Student: The target is a lipoprotein from Flaviflexus: MKRLIWLLAVGSLAACSSSETGGDAEACAQADEVVSQVREYRGIGMLTDEQANTATQWEFTLAEASVLATDHDLATTIRDLADASGNVAQHFDNEAAYATFEEIAGTLDSQCD

The starting nanobody, numbered sequentially, is: QVQLVETGGGLVQPGGSLRLSCAASGFPFDLFIMGWARQVPGKGLEWVSYIDTDGTPYYQDSVKGRFTISRDNAKSTVYLQMNSLKPEDTAVYYCATGVLFFLGELRMLSWGQGTQVTVSS

Modelled complex:
Amino acid sequence: MKRLIWLLAVGSLAACSSSETGGDAEACAQADEVVSQVREYRGIGMLTDEQANTATQWEFTLAEASVLATDHDLATTIRDLADASGNVAQHFDNEAAYATFEEIAGTLDSQCD
Amino acid sequence: QVQLVETGGGLVQPGGSLRLSCAASGFPFDLFIMGWARQVPGKGLEWVSYIDTDGTPYYQDSVKGRFTISRDNAKSTVYLQMNSLKPEDTAVYYCATGVLFFLGELRMLSWGQGTQVTVSS
Repeated sequence: MKRLIWLLAVGSLAACSSSETGGDAEACAQADEVVSQVREYRGIGMLTDEQANTATQWEFTLAEASVLATDHDLATTIRDLADASGNVAQHFDNEAAYATFEEIAGTLDSQCD
Repeated sequence: QVQLVETGGGLVQPGGSLRLSCAASGFPFDLFIMGWARQVPGKGLEWVSYIDTDGTPYYQDSVKGRFTISRDNAKSTVYLQMNSLKPEDTAVYYCATGVLFFLGELRMLSWGQGTQVTVSS
């Protein structure tokens, strides 16, 4: 591990947001928001600086959503989606990166009905 | 909801040993990196050790050889065995769960409440 970045968010948001749902529905909702934005940005073709900065946050948002999931398959899918979104954000015009993201998004859709 | 509960802290003399435990619940424990960070008085929060999903451990240089991290996925528990303790190890120790991002950066996504370790003669 060459790089260690601590997210020092001391405000127990996960604990304070205890909707007591076990998190799968919330994980799905957060992940779907990111999927929608990725698809929207892909349709634009060229991102503004603000949109590019937003894209760097996709992986973080999905990683947070994955910790909310209690179903193992759902958590695995969202973790994989987070990795794929990071790749898309770094290689926005790469067809293979986007195709991988869409494959995982399809799996997510079937899990989150 | 994610819960991380640390136990095993306390007061110990220099050269002594303590074993910290972190019981986790509310998420699929085996899918996430687990780790320990500490808040040293007068300094910010610093990482201590983390353990990957496959059991591979990593240590900050200042604790390497003295501390051993381990995990038991069946019990959803991560441990930190601390030997040869020094006054400089005095801190609140926090358990955390995290992930490696695409660029290889480790980020901790959820935290326990902490357990105090005091090393004093």

Tutor: All the structures and outcomes here are computed predictions, not measurements.

Student: L31Q/F32H would impair recognition of the target. True?

Tutor: True, predicted recognition falls sharply. In the binder's CDR1, Leu31 rests against target His72, Ala75 and Thr76, and Phe32 against Ser66, Val67 and Arg79. The mutant has no reliable pose. Polar replacements probably suit this patch poorly, though neither can be blamed alone.

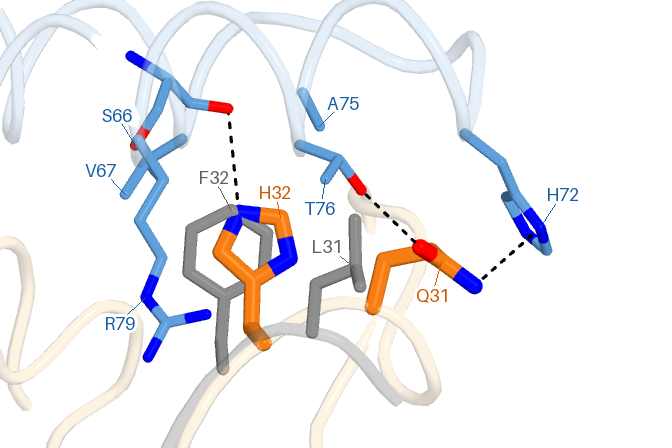
L31Q/F32H near target Ser66, Val67, His72, Ala75, Thr76 and Arg79, with old side chains gray, new ones orange and target residues blue. In every panel, a dashed line is a polar contact in that particular model; some don't hold up in repeat predictions, and the text doesn't count them.

Student: What's your best estimate: does D30G strengthen, weaken or preserve binding?

Tutor: Weakens it greatly, by this estimate. Binder Asp30 touches and hydrogen-bonds to target His72; with glycine, the complex cannot be placed confidently. Removing the side chain may also loosen CDR1.

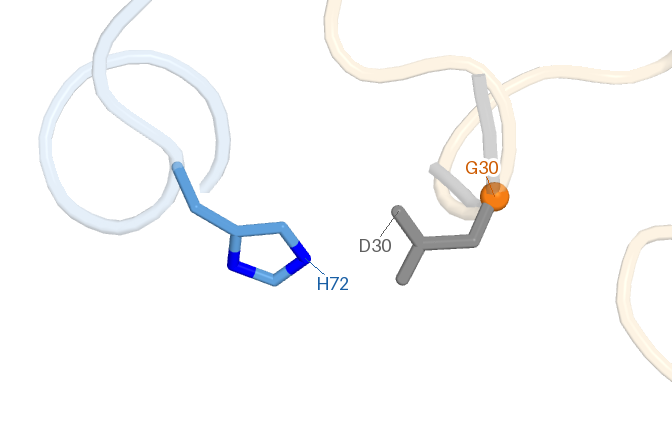
D30G laid onto the earlier pose, beside target His72.

Student: Predict how G26S/A96D shifts affinity.

Tutor: Downward; affinity likely drops. Binder Gly26 only grazes target Val67, Ala69 and Thr70, and Ala96, at the base of CDR3, has no stable contact. No dependable pose emerges, and these contacts don't explain why.

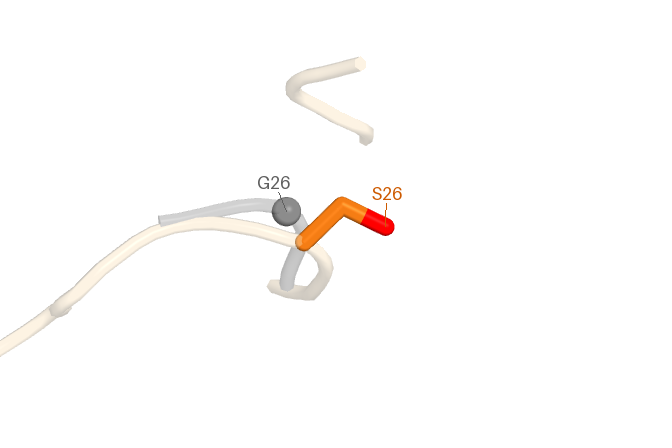
G26S, with no target residue close enough to draw.

Student: Would F101W bind any differently from the current lead?

Tutor: Yes, much more weakly, as modelled. Phe101 in the binder's CDR3 lies against target Glu59, Phe60 and Ala63. Tryptophan yields no trustworthy pose, perhaps because its larger ring fits badly.

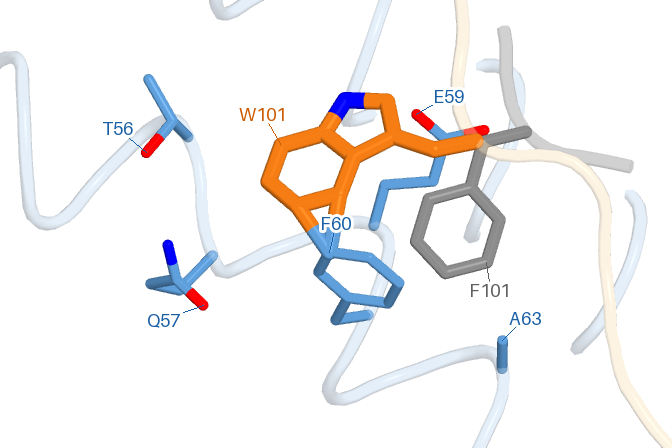
F101W near target Glu59, Phe60 and Ala63.

Student: D52E/F101R would impair recognition. True?

Tutor: True, predicted recognition declines, and the pose is again uncertain. Arginine gives up the binder's aromatic contact with target Phe60, while Asp52 in CDR2 has no lasting contact to lose. Position 101 is the likelier cause, but the substitutions aren't separated.

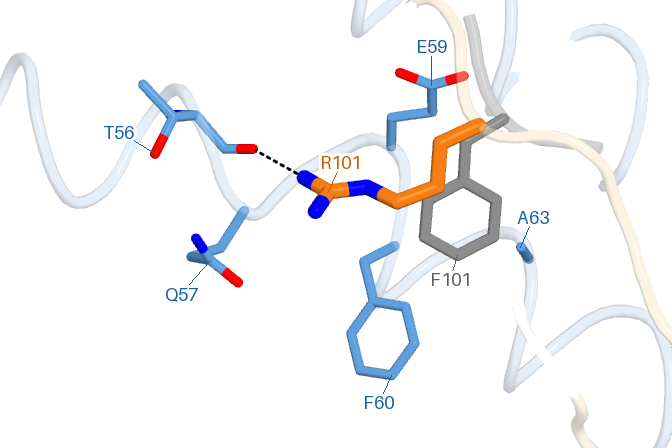
F101R near target Glu59, Phe60 and Ala63.

Student: And your estimate for P28N?

Tutor: It strengthens binding greatly, by this estimate. Binder Pro28 sits against target Thr70, His72 and Ala75. Asparagine keeps the last two contacts and hydrogen-bonds to the backbone of Ala69 and Thr70, in a target loop. Unlike proline, it can donate hydrogen bonds, which plausibly outweighs the lost contacts of binder Phe101 with target Ala63 and binder Met108 with target Trp6. This becomes the current lead.

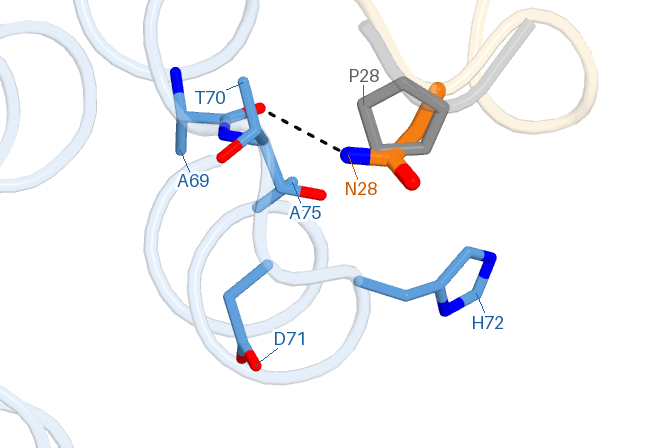
P28N near target Ala69, Thr70, His72 and Ala75.

Student: Which way does L109N shift affinity?

Tutor: Downward; affinity likely drops steeply. Leu109 in the binder's CDR3 nestles against target Phe60 and Ala63, whereas asparagine only brushes Ala9, Val10 and Ala63. A polar amide seems a poor match for this nonpolar helix face.

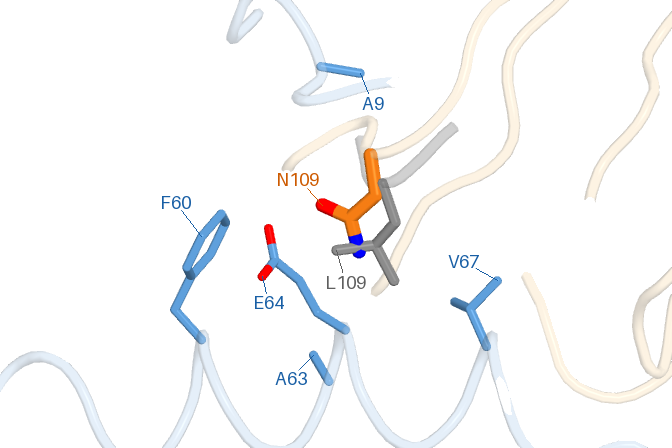
L109N near target Ala9, Phe60, Ala63, Glu64 and Val67.

Student: Would D30N/R107Q bind any differently?

Tutor: No, predicted binding is essentially unchanged, so the lead stays. Binder Asn30 loses the hydrogen bond to target His72 and scarcely reaches it. In CDR3, Gln107 lies against target Leu7 and Phe60, as arginine does. Neither that bond nor either charge looks essential, unless the substitutions offset each other.

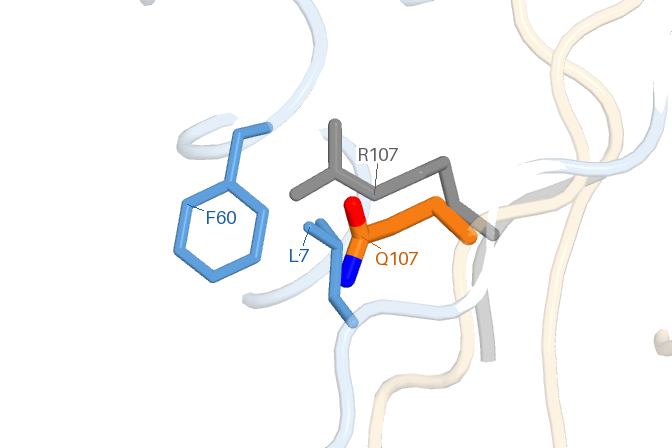
R107Q beside target Leu7 and Phe60.

Student: L31R would impair recognition. True?

Tutor: True, severely, in the prediction. The binder adopts a different pose, with Arg31 forming a salt bridge to target Glu64. That apparently cannot replace leucine's snug fit against target His72, Ala75 and Thr76.

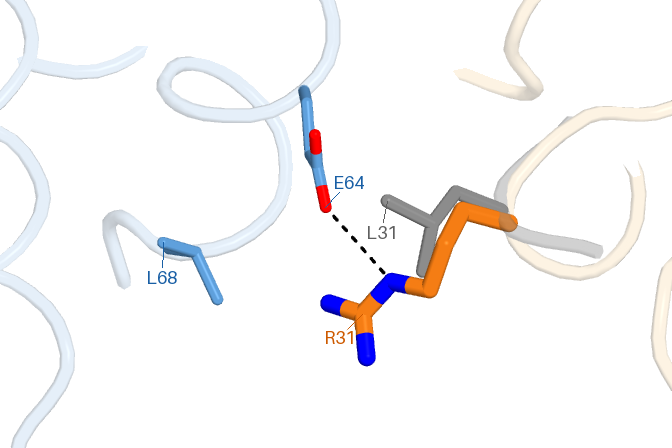
L31R near target Glu64 and Leu68, with the old binder laid onto the new pose.

Student: Do you estimate that L109S strengthens, weakens or preserves binding?

Tutor: Weakens it greatly, by this estimate. Serine gives up leucine's hold on target Phe60 and Ala63, merely skimming Glu64 and Val67. Binder Leu45 also leaves target Trp6, and binder Val99 leaves target Arg79. With the asparagine result, this suggests position 109 needs hydrophobic bulk.

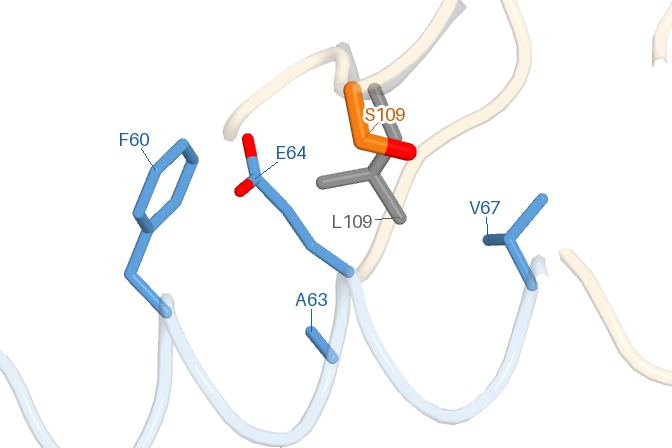
L109S near target Phe60, Ala63, Glu64 and Val67.

Student: Predict the direction for D54G/L100R.

Tutor: Upward; affinity likely rises, and this is the new lead. Binder position 54, in CDR2, makes no steady contact either way. In CDR3, Leu100 grazes target Lys2 and Glu59, while Arg100 grazes Arg79 and Asp83. The pose shifts, and the binder's framework loses contacts with target Leu4 and Trp6. Removing a negative charge and adding a positive one may suit this acidic target, but the contacts neither explain the gain nor single out one substitution.

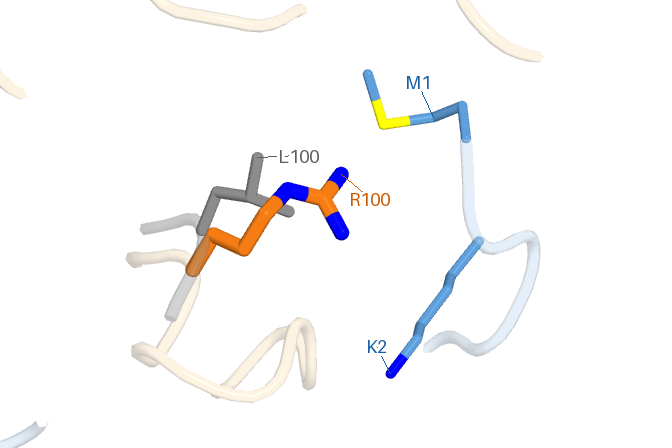
L100R, with target Met1 and Lys2.

Student: Would Y50F/M108R bind differently from the current lead?

Tutor: Yes, far more weakly, as computed. Neither binder Tyr50 in CDR2 nor Met108 in CDR3 holds the target steadily. Phe50 doesn't either, and Arg108 hardly reaches target Phe60. The pose moves and binder Leu31 loses target His72, so the harm may be indirect.

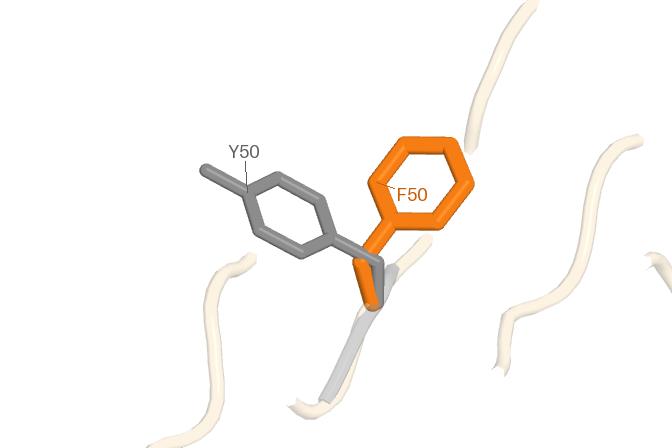
Y50F with the old binder laid onto the new pose and no target residue close enough to draw.

Student: L31I/L106K would impair recognition. True?

Tutor: True, predicted recognition suffers badly. Binder Ile31 keeps target Ala75 but trades His72 and Thr76 for Arg79, including a backbone hydrogen bond. CDR3 position 106 has no stable contact before or after. In the shifted pose, binder Arg107 and Leu109 gain target Gln57 and Glu64, respectively. However, binder Asn28 loses its bond to target Thr70, and binder Val99 and Phe101 lose target Arg79 and Phe60. Isoleucine's branching near the backbone may be responsible, though the lysine could contribute.

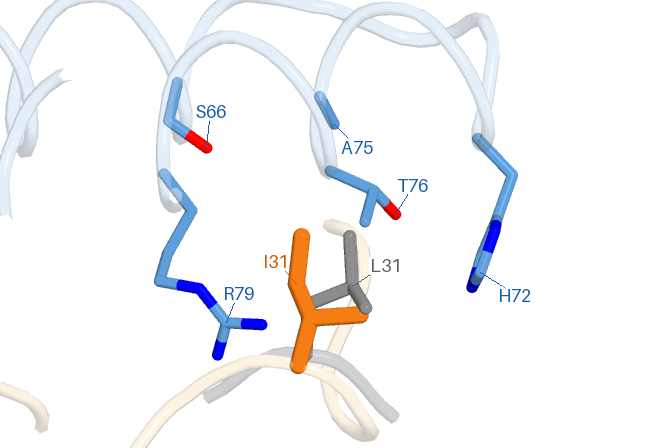
L31I near target His72, Ala75, Thr76 and Arg79.

Student: What's your estimate for Y50F alone?

Tutor: It preserves binding, by this estimate, and the lead stays. Neither ring engages the target consistently, so the hydroxyl seems dispensable. That points to M108R, alone or in combination, as the trouble in Y50F/M108R.

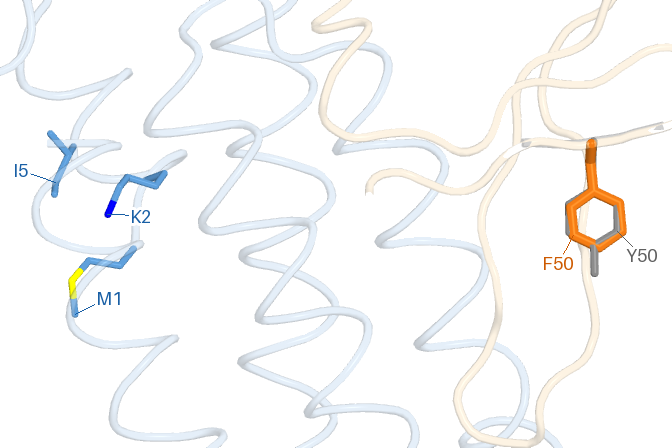
Y50F, with target Met1, Lys2 and Ile5.

Student: Predict how L31G shifts affinity.

Tutor: Downward; affinity likely falls a long way. Glycine abandons target His72, Ala75 and Thr76, just brushing Arg79. As the pose shifts, binder Asp30 loses its bond to target His72, and binder Phe101 replaces Val99 against target Ala63. Leucine's size and shape appear to anchor CDR1.

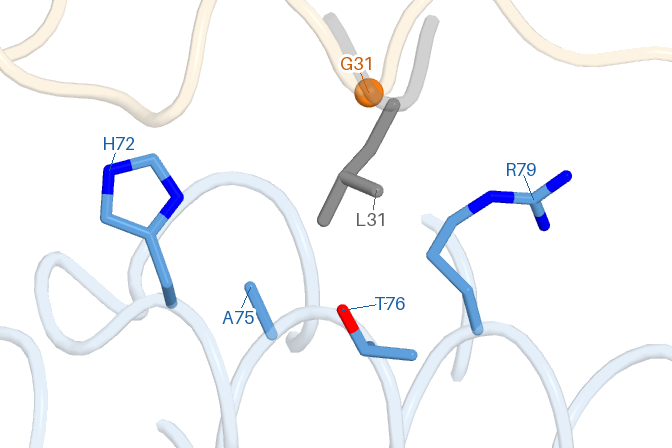
L31G near target His72, Ala75, Thr76 and Arg79.

Student: Would F102H bind any differently?

Tutor: Yes, more weakly, in the model. Phe102 in the binder's CDR3 covers target Gly86, Asn87, Gln90 and His91, and forms a backbone hydrogen bond with Glu59. Histidine keeps that bond but rests only on target Glu59 and Asn87. The pose shifts, and binder Asn28 loses target Ala75. A smaller, more polar ring probably covers this surface less well.

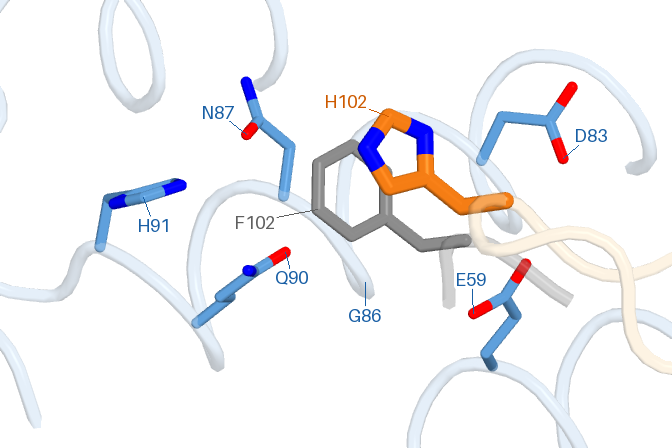
F102H near target Glu59, Gly86, Asn87, Gln90 and His91.

Student: Which design comes out best overall?

Tutor: The one carrying P28N/D54G/L100R, with a confidently modelled interface and far better predicted binding than the start: QVQLVETGGGLVQPGGSLRLSCAASGFNFDLFIMGWARQVPGKGLEWVSYIDTGGTPYYQDSVKGRFTISRDNAKSTVYLQMNSLKPEDTAVYYCATGVRFFLGELRMLSWGQGTQVTVSS

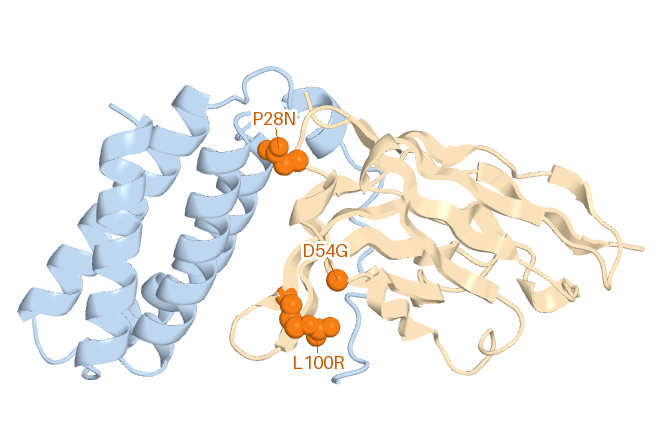
The final complex, with the target pale blue, the binder pale orange and side chains differing from the start as orange spheres.

Student: So what does this target want from a binder?

Tutor: The predictions favor hydrophobic side chains against its helices and a hydrogen-bonding one at its loop. In CDR1, that means Asn28 bonding to the backbone of target Ala69 and Thr70, and Leu31 against target His72, Ala75 and Thr76. Binder Phe32 covers target Ser66, Val67 and Arg79, though it is never changed alone. Binder position 30 appears to accept aspartate or asparagine, but not glycine.

In CDR3, they favor Phe101 against target Glu59 and Phe60, Phe102 across target Gly86, Asn87, Gln90 and His91, and Leu109 against target Ala63 and Val67. Binder Gly54 and Arg100 are supported only as a pair, while positions 50 and 107 seem to tolerate the changes tried.

They disfavor shrinking the hydrophobic anchors or making them polar, enlarging binder Phe101, and probably arginine at binder position 108. Even a new salt bridge can come with weaker predicted binding when the existing packing is lost.